The target was a beta-glucosidase from Chloroflexota, represented by a sequence that may cover only one domain. The site comprised a helical stretch and neighboring loops, and the binder was an antibody Fv.

Target sequence: MHNIGLNAYRFSVSWPRVLPTGRQQVNTKGLDFYDRLVDELLKYDIQPALTLYHWDLPEALQQRGGWKVRETAYAFAEYADLLSRQLGDRVKWWMTLNEP

Starting design: VH: QVQLVQSGAEVKKPGASVKVSCKASGYSFDYIIISWVRQAPGQGIEWMGWIFSSIGITNYAQKVQGRVTMTTDRSTSTAYMDLRSLRSDDTAVYYCARDSFVSIPGGLPYEVLDVWGQGTTVTVSS VL: DVVMTQSPLSLPVTLGQPASISCRSSQSLVDSDGNTNLNWFQQRPGQSPRRLIYKASNRDSGVPDRFSGSGSGTDFTLKISRVEAEDVGFYYCMQDLQDPLTFGGGTKVEIK

Structure prediction before any mutation:
């Protein structure tokens, strides 16, 4: 990655920390943590670079078949939408996978 | 508005391969599932599989397992379906379709196969 | 796999009259959230399929109100209250409860 006069910090969001079952019920404390992290990075002129998925499939979804069933793909779309709506005004760099 | 535009018709011999493209426009490609289906002449519709565009995870129908590879190119918002070892009974119109999407704020992905490409005719003959 | 069975296979109708198409699934299409995972598609001659109905009874945007879907569990019906000339074509039910997605065999609607 080339620095073009900007500092950036890459971090992964934990899907189960935001949506404990993978869908529907938001853990507001988990979401608030990432919201404050983004604000703190911008306060120091550091650009947030957010990774949505880091091999952290919520256990409830894993038990119902994981990525073998279409529900999991729909749940991920719901999760990405939630984060985009909550953080999209401030986060401009989005990644779906965090490559090792 | 939202469109899926597919590559043109193909004529192939048995044993060859075909790769059909499906270019998405009018919405974000990163958080969608693209399904592929086919329809043989005078026949019903058969689902072939799906790919989750940004993660690259796939699920293939048993009938084509081992002969199909689905991929995406995020830089061009394009999905691909590569079918190998073609047989005459692979002659069909191949469609891509949007299986779910992120573009509806606050909504659950209830909209399975709501947007279809125009179809790609693949003819397999000697 | 979930088997989807449609009847009739061919449905000649008089213009302006109602039409009804049946679809039966080999198992319940109700998921753990209580949604009924049944869709109806229209395919006009020479065109791609177009979704008409999702979740058994919800019309897609732009679908005329003469189309309605009903049913639950394993038995479903698509109704056209007054058939118009543009309604000619094939109609398919499809389940999206589980992979593989499976379609009914289709019903050809034509004006007699």
């Amino acid at each position: 990655m080339h620095n073009i006069g900007l500092n950036a910090y890459r971090f992964s969001v934990s899907w189960p920390r935001v949506l404990p079952t993978g869908r529907q019920q938001v853990n507001t404390k988990g979401l608030d943590f990432y919201d404050r992290l983004v604000d703190e990075l911008l306060k120091y002129d550091i650009q947030p670079a957010l990774t949505l998925y880091h091999w952290d499939l919520p256990e409830a979804l894993q038990q119902r078949g994981g990525w073998k069933v279409r529900e999991t793909a729909y749940a991920f779309a719901e999760y990405a939408d939630l984060l985009s709506r909550q953080l999209g005004d401030r986060v401009k760099w989005w990644m779906t996978l965090n490559e090792p | 508005q939202v469109q899926l535009v597919q590559s043109g018709a193909e004529v192939k011999k048995p044993g060859a391969s075909v790769k059909v493209s499906c270019k998405a426009s009018g919405y974000s490609f990163d958080y969608i599932i693209i399904s592929w289906v086919r329809q043989a002449p005078g026949q019903g519709i058969e689902w072939m599989g799906w790919i989750f565009s940004s993660i690259g995870i796939t699920n293939y129908a048993q009938k084509v397992q081992g002969r199909v590879t689905m991929t995406t190119d995020r830089s061009t918002s394009t999905a691909y379906m590569d079918l190998r070892s073609l047989r005459s009974d692979d002659t069909a119109v191949y469609y891509c379709a949007r299986d779910s999407f992120v573009s509806i704020p606050g909504g659950l992905p209830y909209e399975v196969l709501d947007v279809w490409g125009q179809g790609t005719t693949v003819t397999v003959s000697s | 796999d979930v088997v989807m069975t449609q009847s009739p296979l061919s449905l000649p109708v008089t213009l302006g009259q109602p039409a009804s198409i049946s679809c039966r699934s080999s198992q319940s299409l109700v998921d753990s959230d209580g949604n009924t995972n049944l869709n109806w598609f229209q395919q006009r001659p020479g065109q791609s399929p177009r979704r008409l109905i999702y979740k058994a009874s919800n019309r897609d945007s732009g679908v005329p109100d003469r189309f309605s879907g009903s049913g639950s569990g394993t038995d479903f019906t698509l109704k056209i209250s007054r058939v118009e000339a543009e309604d000619v074509g094939f109609y398919y039910c499809m389940q999206d409860l589980q992979d593989p997605l499976t379609f009914g065999g289709g019903t050809k609607v034509e004006i007699k």

All structures and outcomes were computational predictions, based on how a model rated each interface, and none was measured. Binder residues are marked HC (heavy chain) or LC (light chain), and unmarked residues belong to the target. Numbering is sequential along each chain.

Initially, HC Asp99 and LC Asp99 formed salt bridges with Arg70, while hydrophobic HC side chains covered Trp67, Tyr74, Phe76 and Ala80. Each mutant was compared with the working design, the best obtained up to that point.

The first mutant combined HC Tyr31Trp, at a residue resting on Ala80, with HC Gly106His, at one lacking steady target contact. The pair was computed to be neutral and was not kept. In a shifted pose, the tryptophan met Leu52 and Phe76 and the histidine grazed Asp81 and Arg85, suggesting an even exchange of hydrophobic contacts.

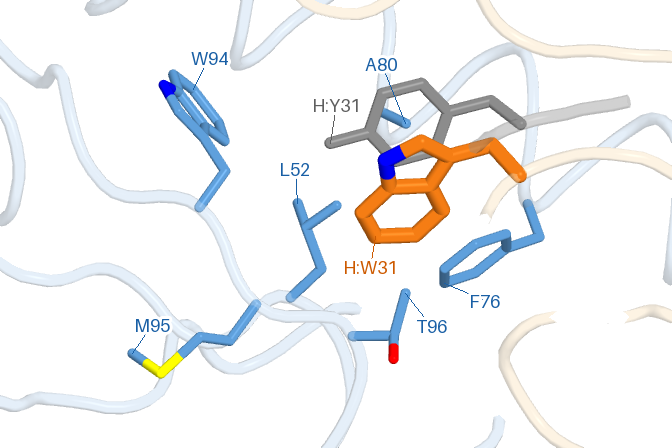
HC Tyr31Trp is shown near Leu52, Phe76 and Ala80, with the old side chain gray, the new one orange and target residues blue. Only one of the repeated predictions is pictured each time, with dashes for its possible hydrogen bonds; only those that persist from model to model count as bonds in the text.

HC Tyr31Trp was next joined by HC Asn59Lys and HC Ile104Leu; the asparagine had no steady partner, and the isoleucine only brushed Asp81. Predicted binding was essentially unchanged, so the starting design stood. Here the tryptophan lay against Asp81 and Ser84, implying that it had no single preferred niche, and the other new side chains made only marginal contact.

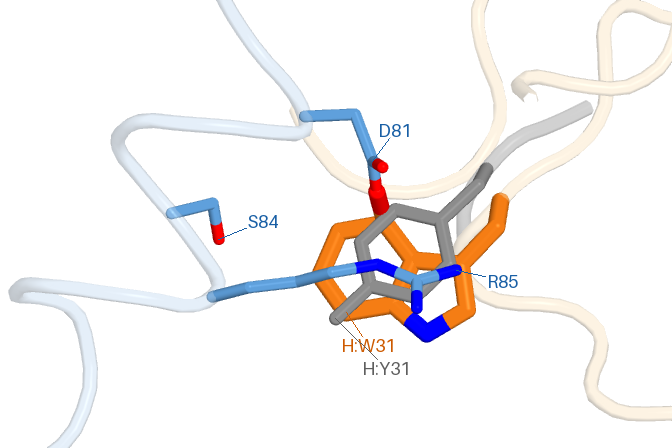
HC Tyr31Trp is shown with Asp81, Ser84 and Arg85, the old binder overlaid on the new pose.

HC Pro109Ile altered a noncontacting residue, while the accompanying LC Asp99Gln replaced a salt-bridge partner of Arg70. These mutations were predicted to be tolerated, without a gain, and were not adopted. The isoleucine found no partner, and the glutamine merely skimmed Lys68, Val69 and Arg70. The LC salt bridge therefore appeared dispensable in this background.

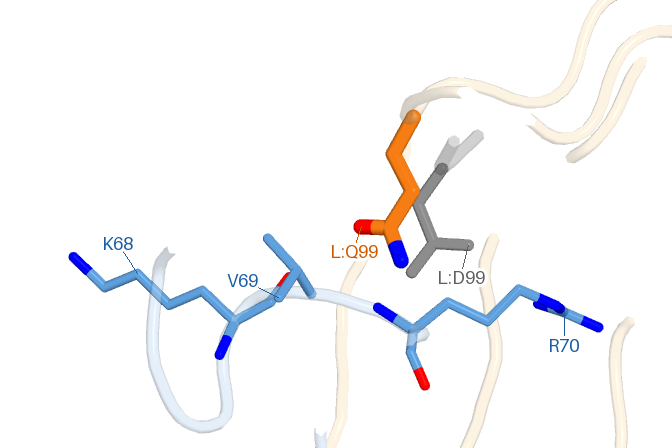
LC Asp99Gln is shown beside Lys68, Val69 and Arg70.

The next mutant carried HC Ile32Ser, HC Ser54Ala and HC Ile104Pro. The first position had no steady contact, and the others lightly touched Thr96 and Asp81, respectively. The combination was computed to be strongly favorable and became the working design. The pose shifted: HC Ala54 settled against Phe76 and made a backbone hydrogen bond to Thr96, HC Tyr31 gained Phe76 and Ala77, and HC Trp50 gained Val69. A methyl group plausibly suited the aromatic surface better than a hydroxyl, although HC Ser32 and HC Pro104, both without steady contact, may have helped by reshaping their loops.

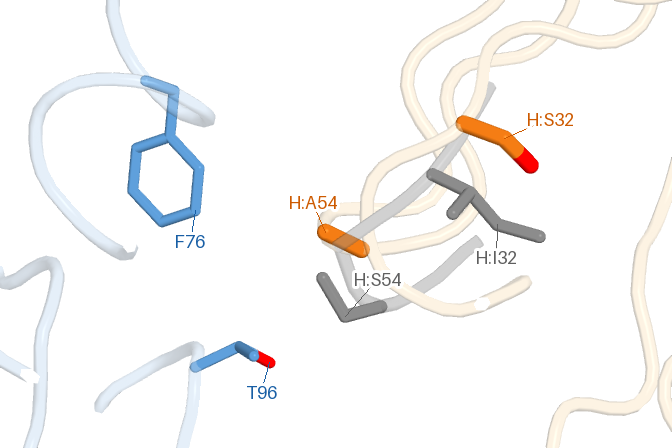
HC Ser54Ala and HC Ile32Ser are shown with Phe76 and Thr96.

HC Tyr31Arg was then paired with LC Ser32His. The tyrosine now lay across Leu52, Phe76, Ala77, Ala80 and Thr96, whereas the serine just reached Arg64. This mutant was predicted to destabilize the complex and was set aside. The histidine contacted Arg64, and the arginine formed a salt bridge with Asp81 but approached the like-charged Arg85. These gains probably could not offset the lost aromatic packing, particularly as the altered pose also disengaged HC Trp50 from Val69 and Arg70.

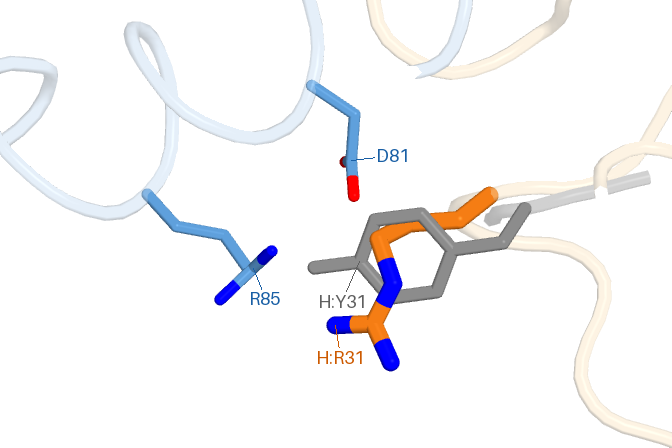
HC Tyr31Arg is shown with Asp81 and Arg85, the old binder overlaid on the new pose.

HC Trp50Phe and LC Asp99Tyr replaced, respectively, the ring covering Val69 and Arg70 and a carboxylate paired with Arg70. Together they were predicted to be severely damaging. The tyrosine hydrogen-bonded to Arg70 and, backbone to backbone, to Lys68, but the phenylalanine had no steady contact, and HC Tyr31 left Phe76 and Ala77 as the pose moved. Since the LC charge had earlier seemed dispensable, the smaller HC ring or the added LC bulk was the likelier cause.

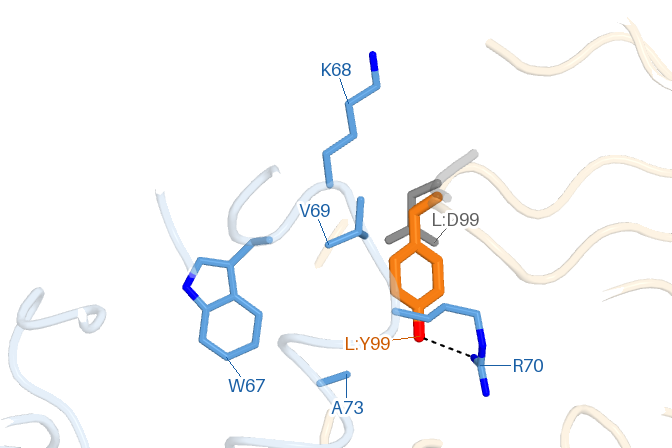
LC Asp99Tyr is shown with Lys68, Val69 and Arg70, the old binder overlaid on the new pose.

HC Gly106Ser and HC Leu108Gly changed two CDR-H3 residues that lacked persistent contacts. The computed effect was negligible, and neither was retained. The serine grazed Gln24 and the glycine remained unengaged, consistent with this part of the loop contributing little.

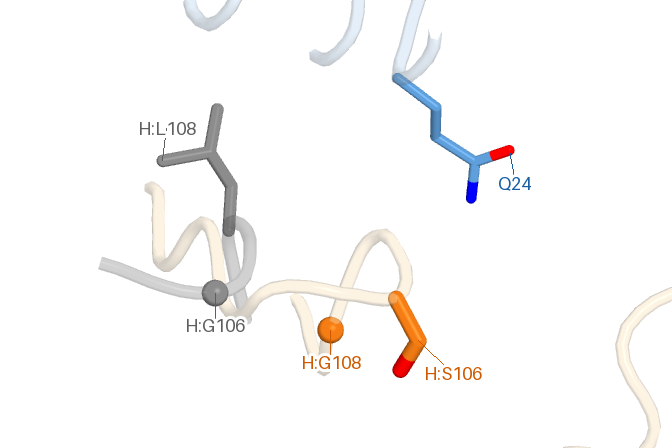
HC Leu108Gly and HC Gly106Ser are shown with Gln24, the old binder overlaid on the new pose.

Another mutant combined HC Ile55Phe with LC Ser32Phe. The isoleucine sat among Tyr53, Trp67 and Phe76, and the serine at the edge of Arg64. The result was computed to be highly unfavorable. No reliable pose emerged, so crowding of the aromatic cluster by a larger, rigid side chain remained a conjecture.

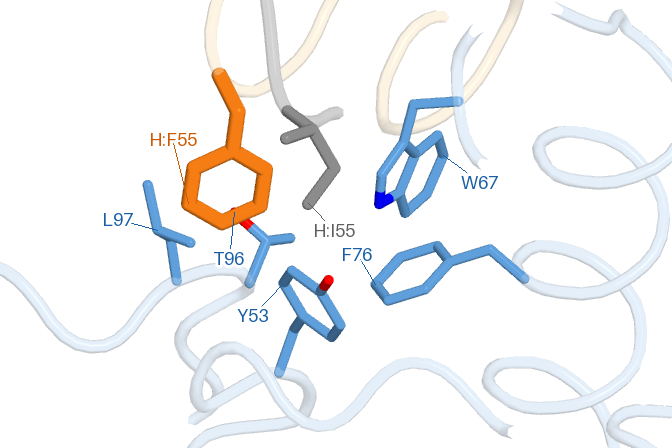
HC Ile55Phe is shown with Tyr53, Trp67 and Phe76, the mutant overlaid on the earlier design's pose.

HC Ala54Ser restored the original residue beside Phe76 and Thr96, while HC Val112Asp replaced a valine that lightly touched Arg70 and Tyr74. A large destabilization was predicted, and the complex could not be modelled with confidence. Burying either a hydroxyl or a new charge may have been costly, but the two effects were not separated.

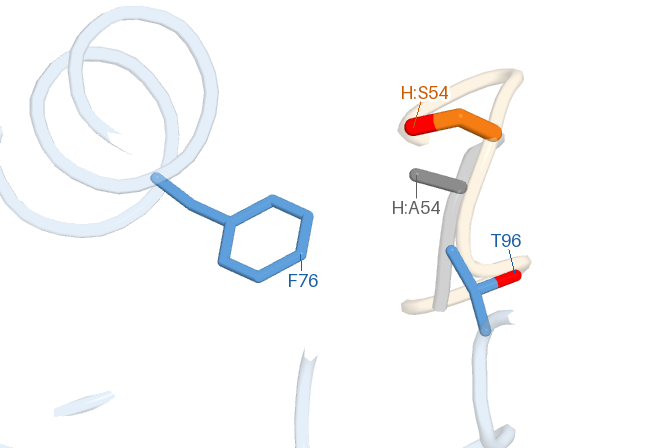
HC Ala54Ser is shown beside Phe76 and Thr96.

HC Ile57Val shortened a side chain resting on Trp67, and HC Pro109Asp changed one with no steady contact. This pair was predicted to be advantageous and was carried forward. The valine kept Trp67, the aspartate found no partner, and HC Asn59 exchanged packing on Lys68 for a hydrogen bond to its backbone, while HC Phe101 lost Ala77. These small rearrangements did not clearly explain the gain.

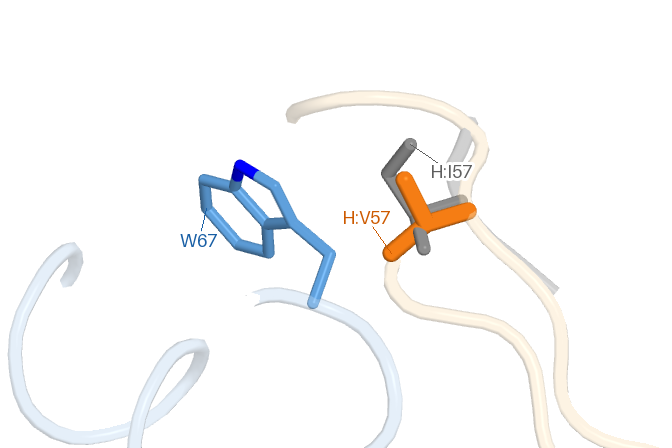
HC Ile57Val is shown beside Trp67.

In this background, HC Trp50Phe was combined with HC Tyr110Val, reducing the side chains that covered Val69 and Arg70, and Tyr74, respectively. The mutant was predicted to destabilize the complex greatly. Both replacements kept those partners, but HC Tyr31 lost Ala77 and HC Ile33 lost Arg70. The smaller residues probably buried less surface, a deficit that new contacts from HC Phe101 and HC Leu108 did not appear to repair.

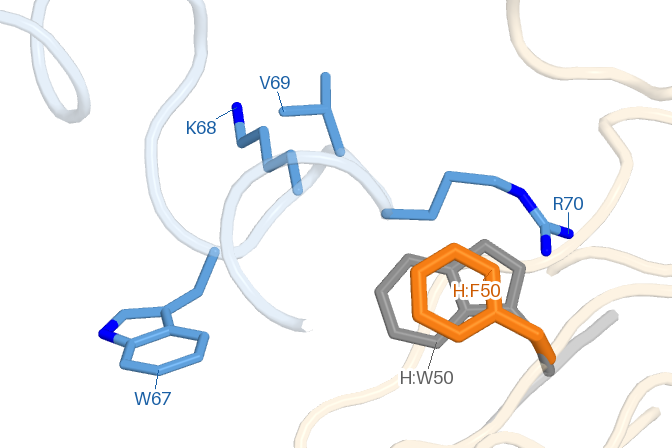
HC Trp50Phe is shown with Trp67, Lys68, Val69 and Arg70.

HC Ser53Pro and LC Asp60Ser both altered residues without steady target contact. They were computed to be favorable and entered the working design. Neither new residue engaged the target, so direct contacts offered no explanation. Proline may have stiffened CDR-H2 between HC Phe52 and HC Ala54, though removal of the LC charge could also have mattered.

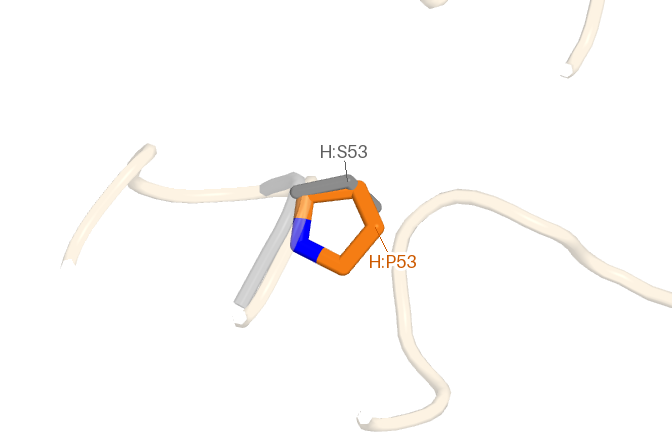
HC Ser53Pro is shown, with no target residue near enough to be drawn.

HC Ile33Trp enlarged a residue lying against Arg70, Ala73 and Tyr74, and HC Gly106Leu one that brushed Gln24 and Glu78. The pair was predicted to be highly damaging and yielded no dependable pose. Because HC position 106 had accepted histidine and serine, the more plausible cause was an indole too large for the center of the interface.

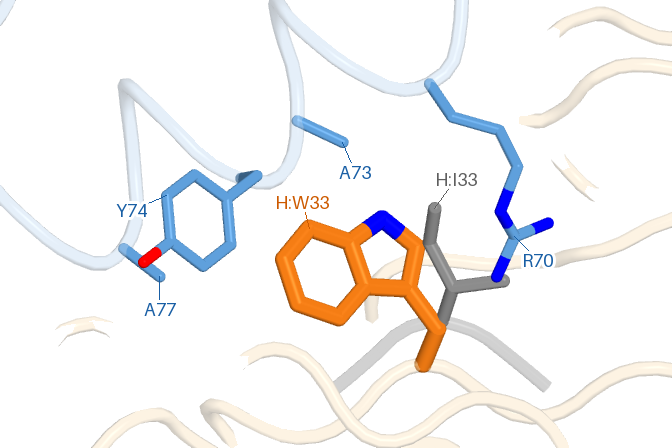
HC Ile33Trp is shown with Arg70, Ala73, Tyr74 and Ala77.

HC Trp50Phe was also examined with HC Asn59Tyr and LC Leu101Gly. The tryptophan covered Val69 and Arg70, the asparagine grazed Lys68, and the leucine flanked Arg70. This combination was computed to be unfavorable. The phenylalanine kept both partners and the tyrosine lay against Lys68, but the glycine made no steady contact and HC Ala54 lost Phe76. Thinner packing around Arg70 may have outweighed the gains.

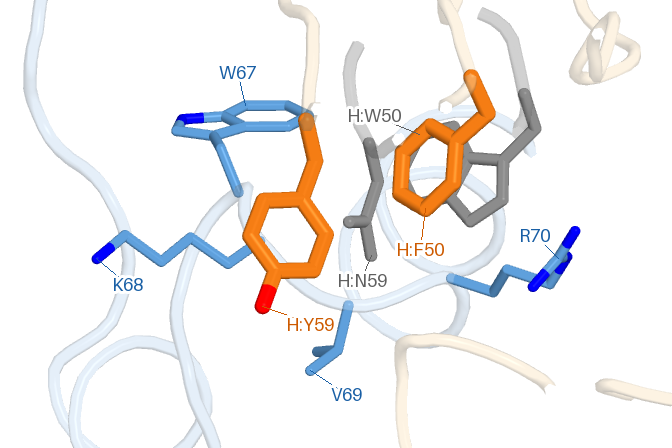
HC Trp50Phe and HC Asn59Tyr are shown with Trp67, Lys68, Val69 and Arg70.

A further mutant carried HC Phe52Trp, HC Asp99Ser and HC Tyr110Phe. The original phenylalanine contacted Trp67, Ala73 and Phe76, the aspartate paired with Arg70 and hydrogen-bonded to Tyr74, and the tyrosine bonded to the Tyr74 backbone. Severe destabilization of the complex was predicted. The new rings still packed against the target, but those polar interactions vanished, and a shift in pose drew HC Tyr31 off Phe76, Ala77 and Ala80. Both the lost bonds and the bulkier tryptophan could have contributed.

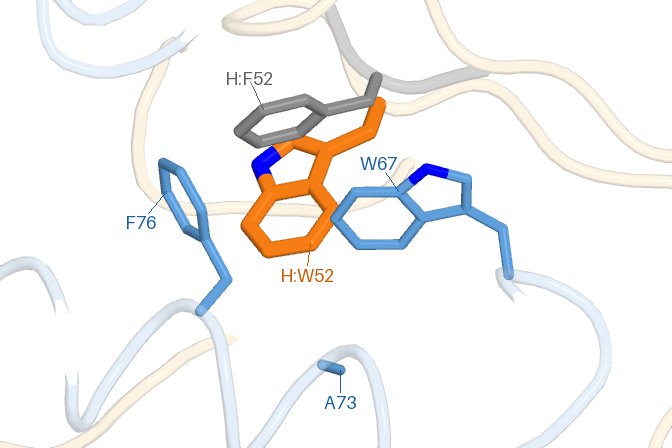
HC Phe52Trp is shown with Trp67, Ala73 and Phe76, the old binder overlaid on the new pose.

HC Ala54Phe and HC Tyr110Trp enlarged the residues touching Phe76 and Tyr74, respectively. These mutations were computed to be strongly unfavorable. The phenylalanine additionally reached Tyr53, Thr96 and Leu97, and the tryptophan reached Ala77 and hydrogen-bonded to Glu78. However, HC Ile55 lost Phe76 and the bond to the Tyr74 backbone disappeared, suggesting that the added bulk displaced better-fitting interactions.

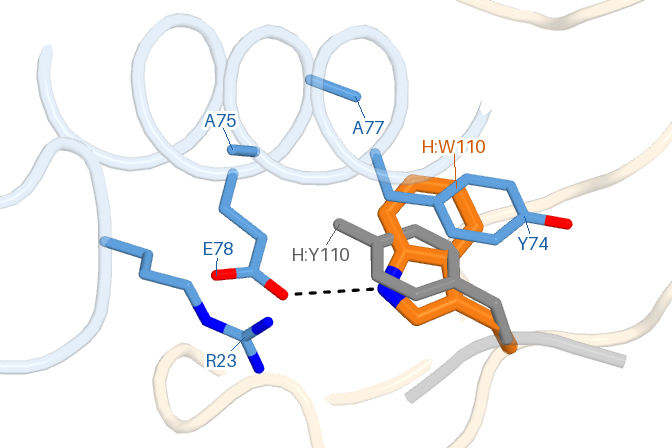
HC Tyr110Trp is shown with Tyr74, Ala77 and Glu78.

HC Val57Ile, HC Gly106Thr and HC Leu108Phe were introduced together. The valine rested on Trp67, the glycine skimmed Gln24 and Glu78, and the leucine now lay against Ala77 and Glu78. They were predicted to be tolerated but brought no benefit. The isoleucine kept Trp67, the threonine was unengaged, and the phenylalanine contacted Glu78 and Asp81, with a backbone hydrogen bond to Arg23. Losses elsewhere, including the HC Tyr110 hydrogen bond, may have balanced these gains.

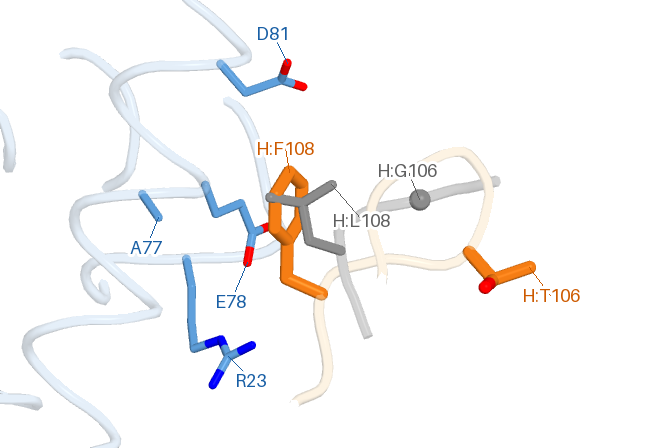
HC Leu108Phe and HC Gly106Thr are shown with Arg23, Ala77, Glu78 and Asp81.

The best design thus carried HC Ile32Ser, HC Ser53Pro, HC Ser54Ala, HC Ile57Val, HC Ile104Pro, HC Pro109Asp and LC Asp60Ser. It was computed to be far more favorable than the starting design, with a confidently modelled interface.

Final design: VH: QVQLVQSGAEVKKPGASVKVSCKASGYSFDYSIISWVRQAPGQGIEWMGWIFPAIGVTNYAQKVQGRVTMTTDRSTSTAYMDLRSLRSDDTAVYYCARDSFVSPPGGLDYEVLDVWGQGTTVTVSS VL: DVVMTQSPLSLPVTLGQPASISCRSSQSLVDSDGNTNLNWFQQRPGQSPRRLIYKASNRSSGVPDRFSGSGSGTDFTLKISRVEAEDVGFYYCMQDLQDPLTFGGGTKVEIK

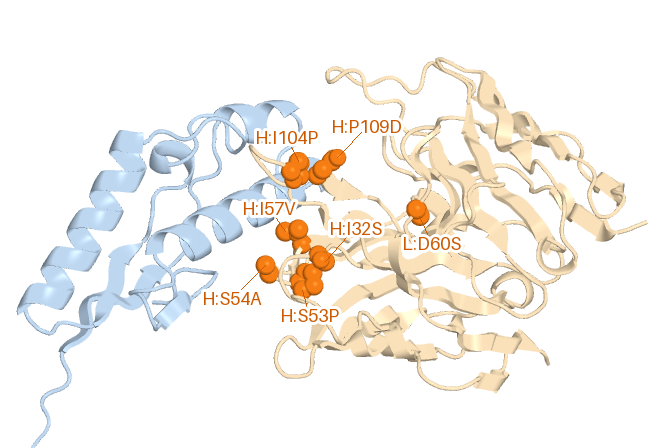
The final complex is shown with the target pale blue, the binder pale orange and side chains that differ from the start as orange spheres.

Overall, the predictions favored a closely fitted hydrophobic surface over Trp67, Ala73 and Phe76: aromatic residues at HC 31 and HC 52, alanine at HC 54, and branched aliphatic residues at HC 33, HC 55 and HC 57, the last accepting valine or isoleucine. Around Arg70 and Tyr74, they favored the broad ring of HC Trp50, the carboxylate of HC Asp99 and the hydrogen-bonding HC Tyr110, with LC Leu101 alongside. The LC Asp99 salt bridge seemed less important, and HC 106 and HC 108 accepted varied side chains.

Mutants that enlarged HC 33, HC 52, HC 54 or HC 55, placed arginine at HC 31, reduced HC Trp50 to phenylalanine, or replaced HC Asp99 or HC Tyr110 were all predicted to bind less well, although each carried accompanying mutations that prevented firm attribution. The predictions therefore favored preserving these anchors, keeping the central side chains from growing, and seeking gains through small substitutions and changes in the supporting loops.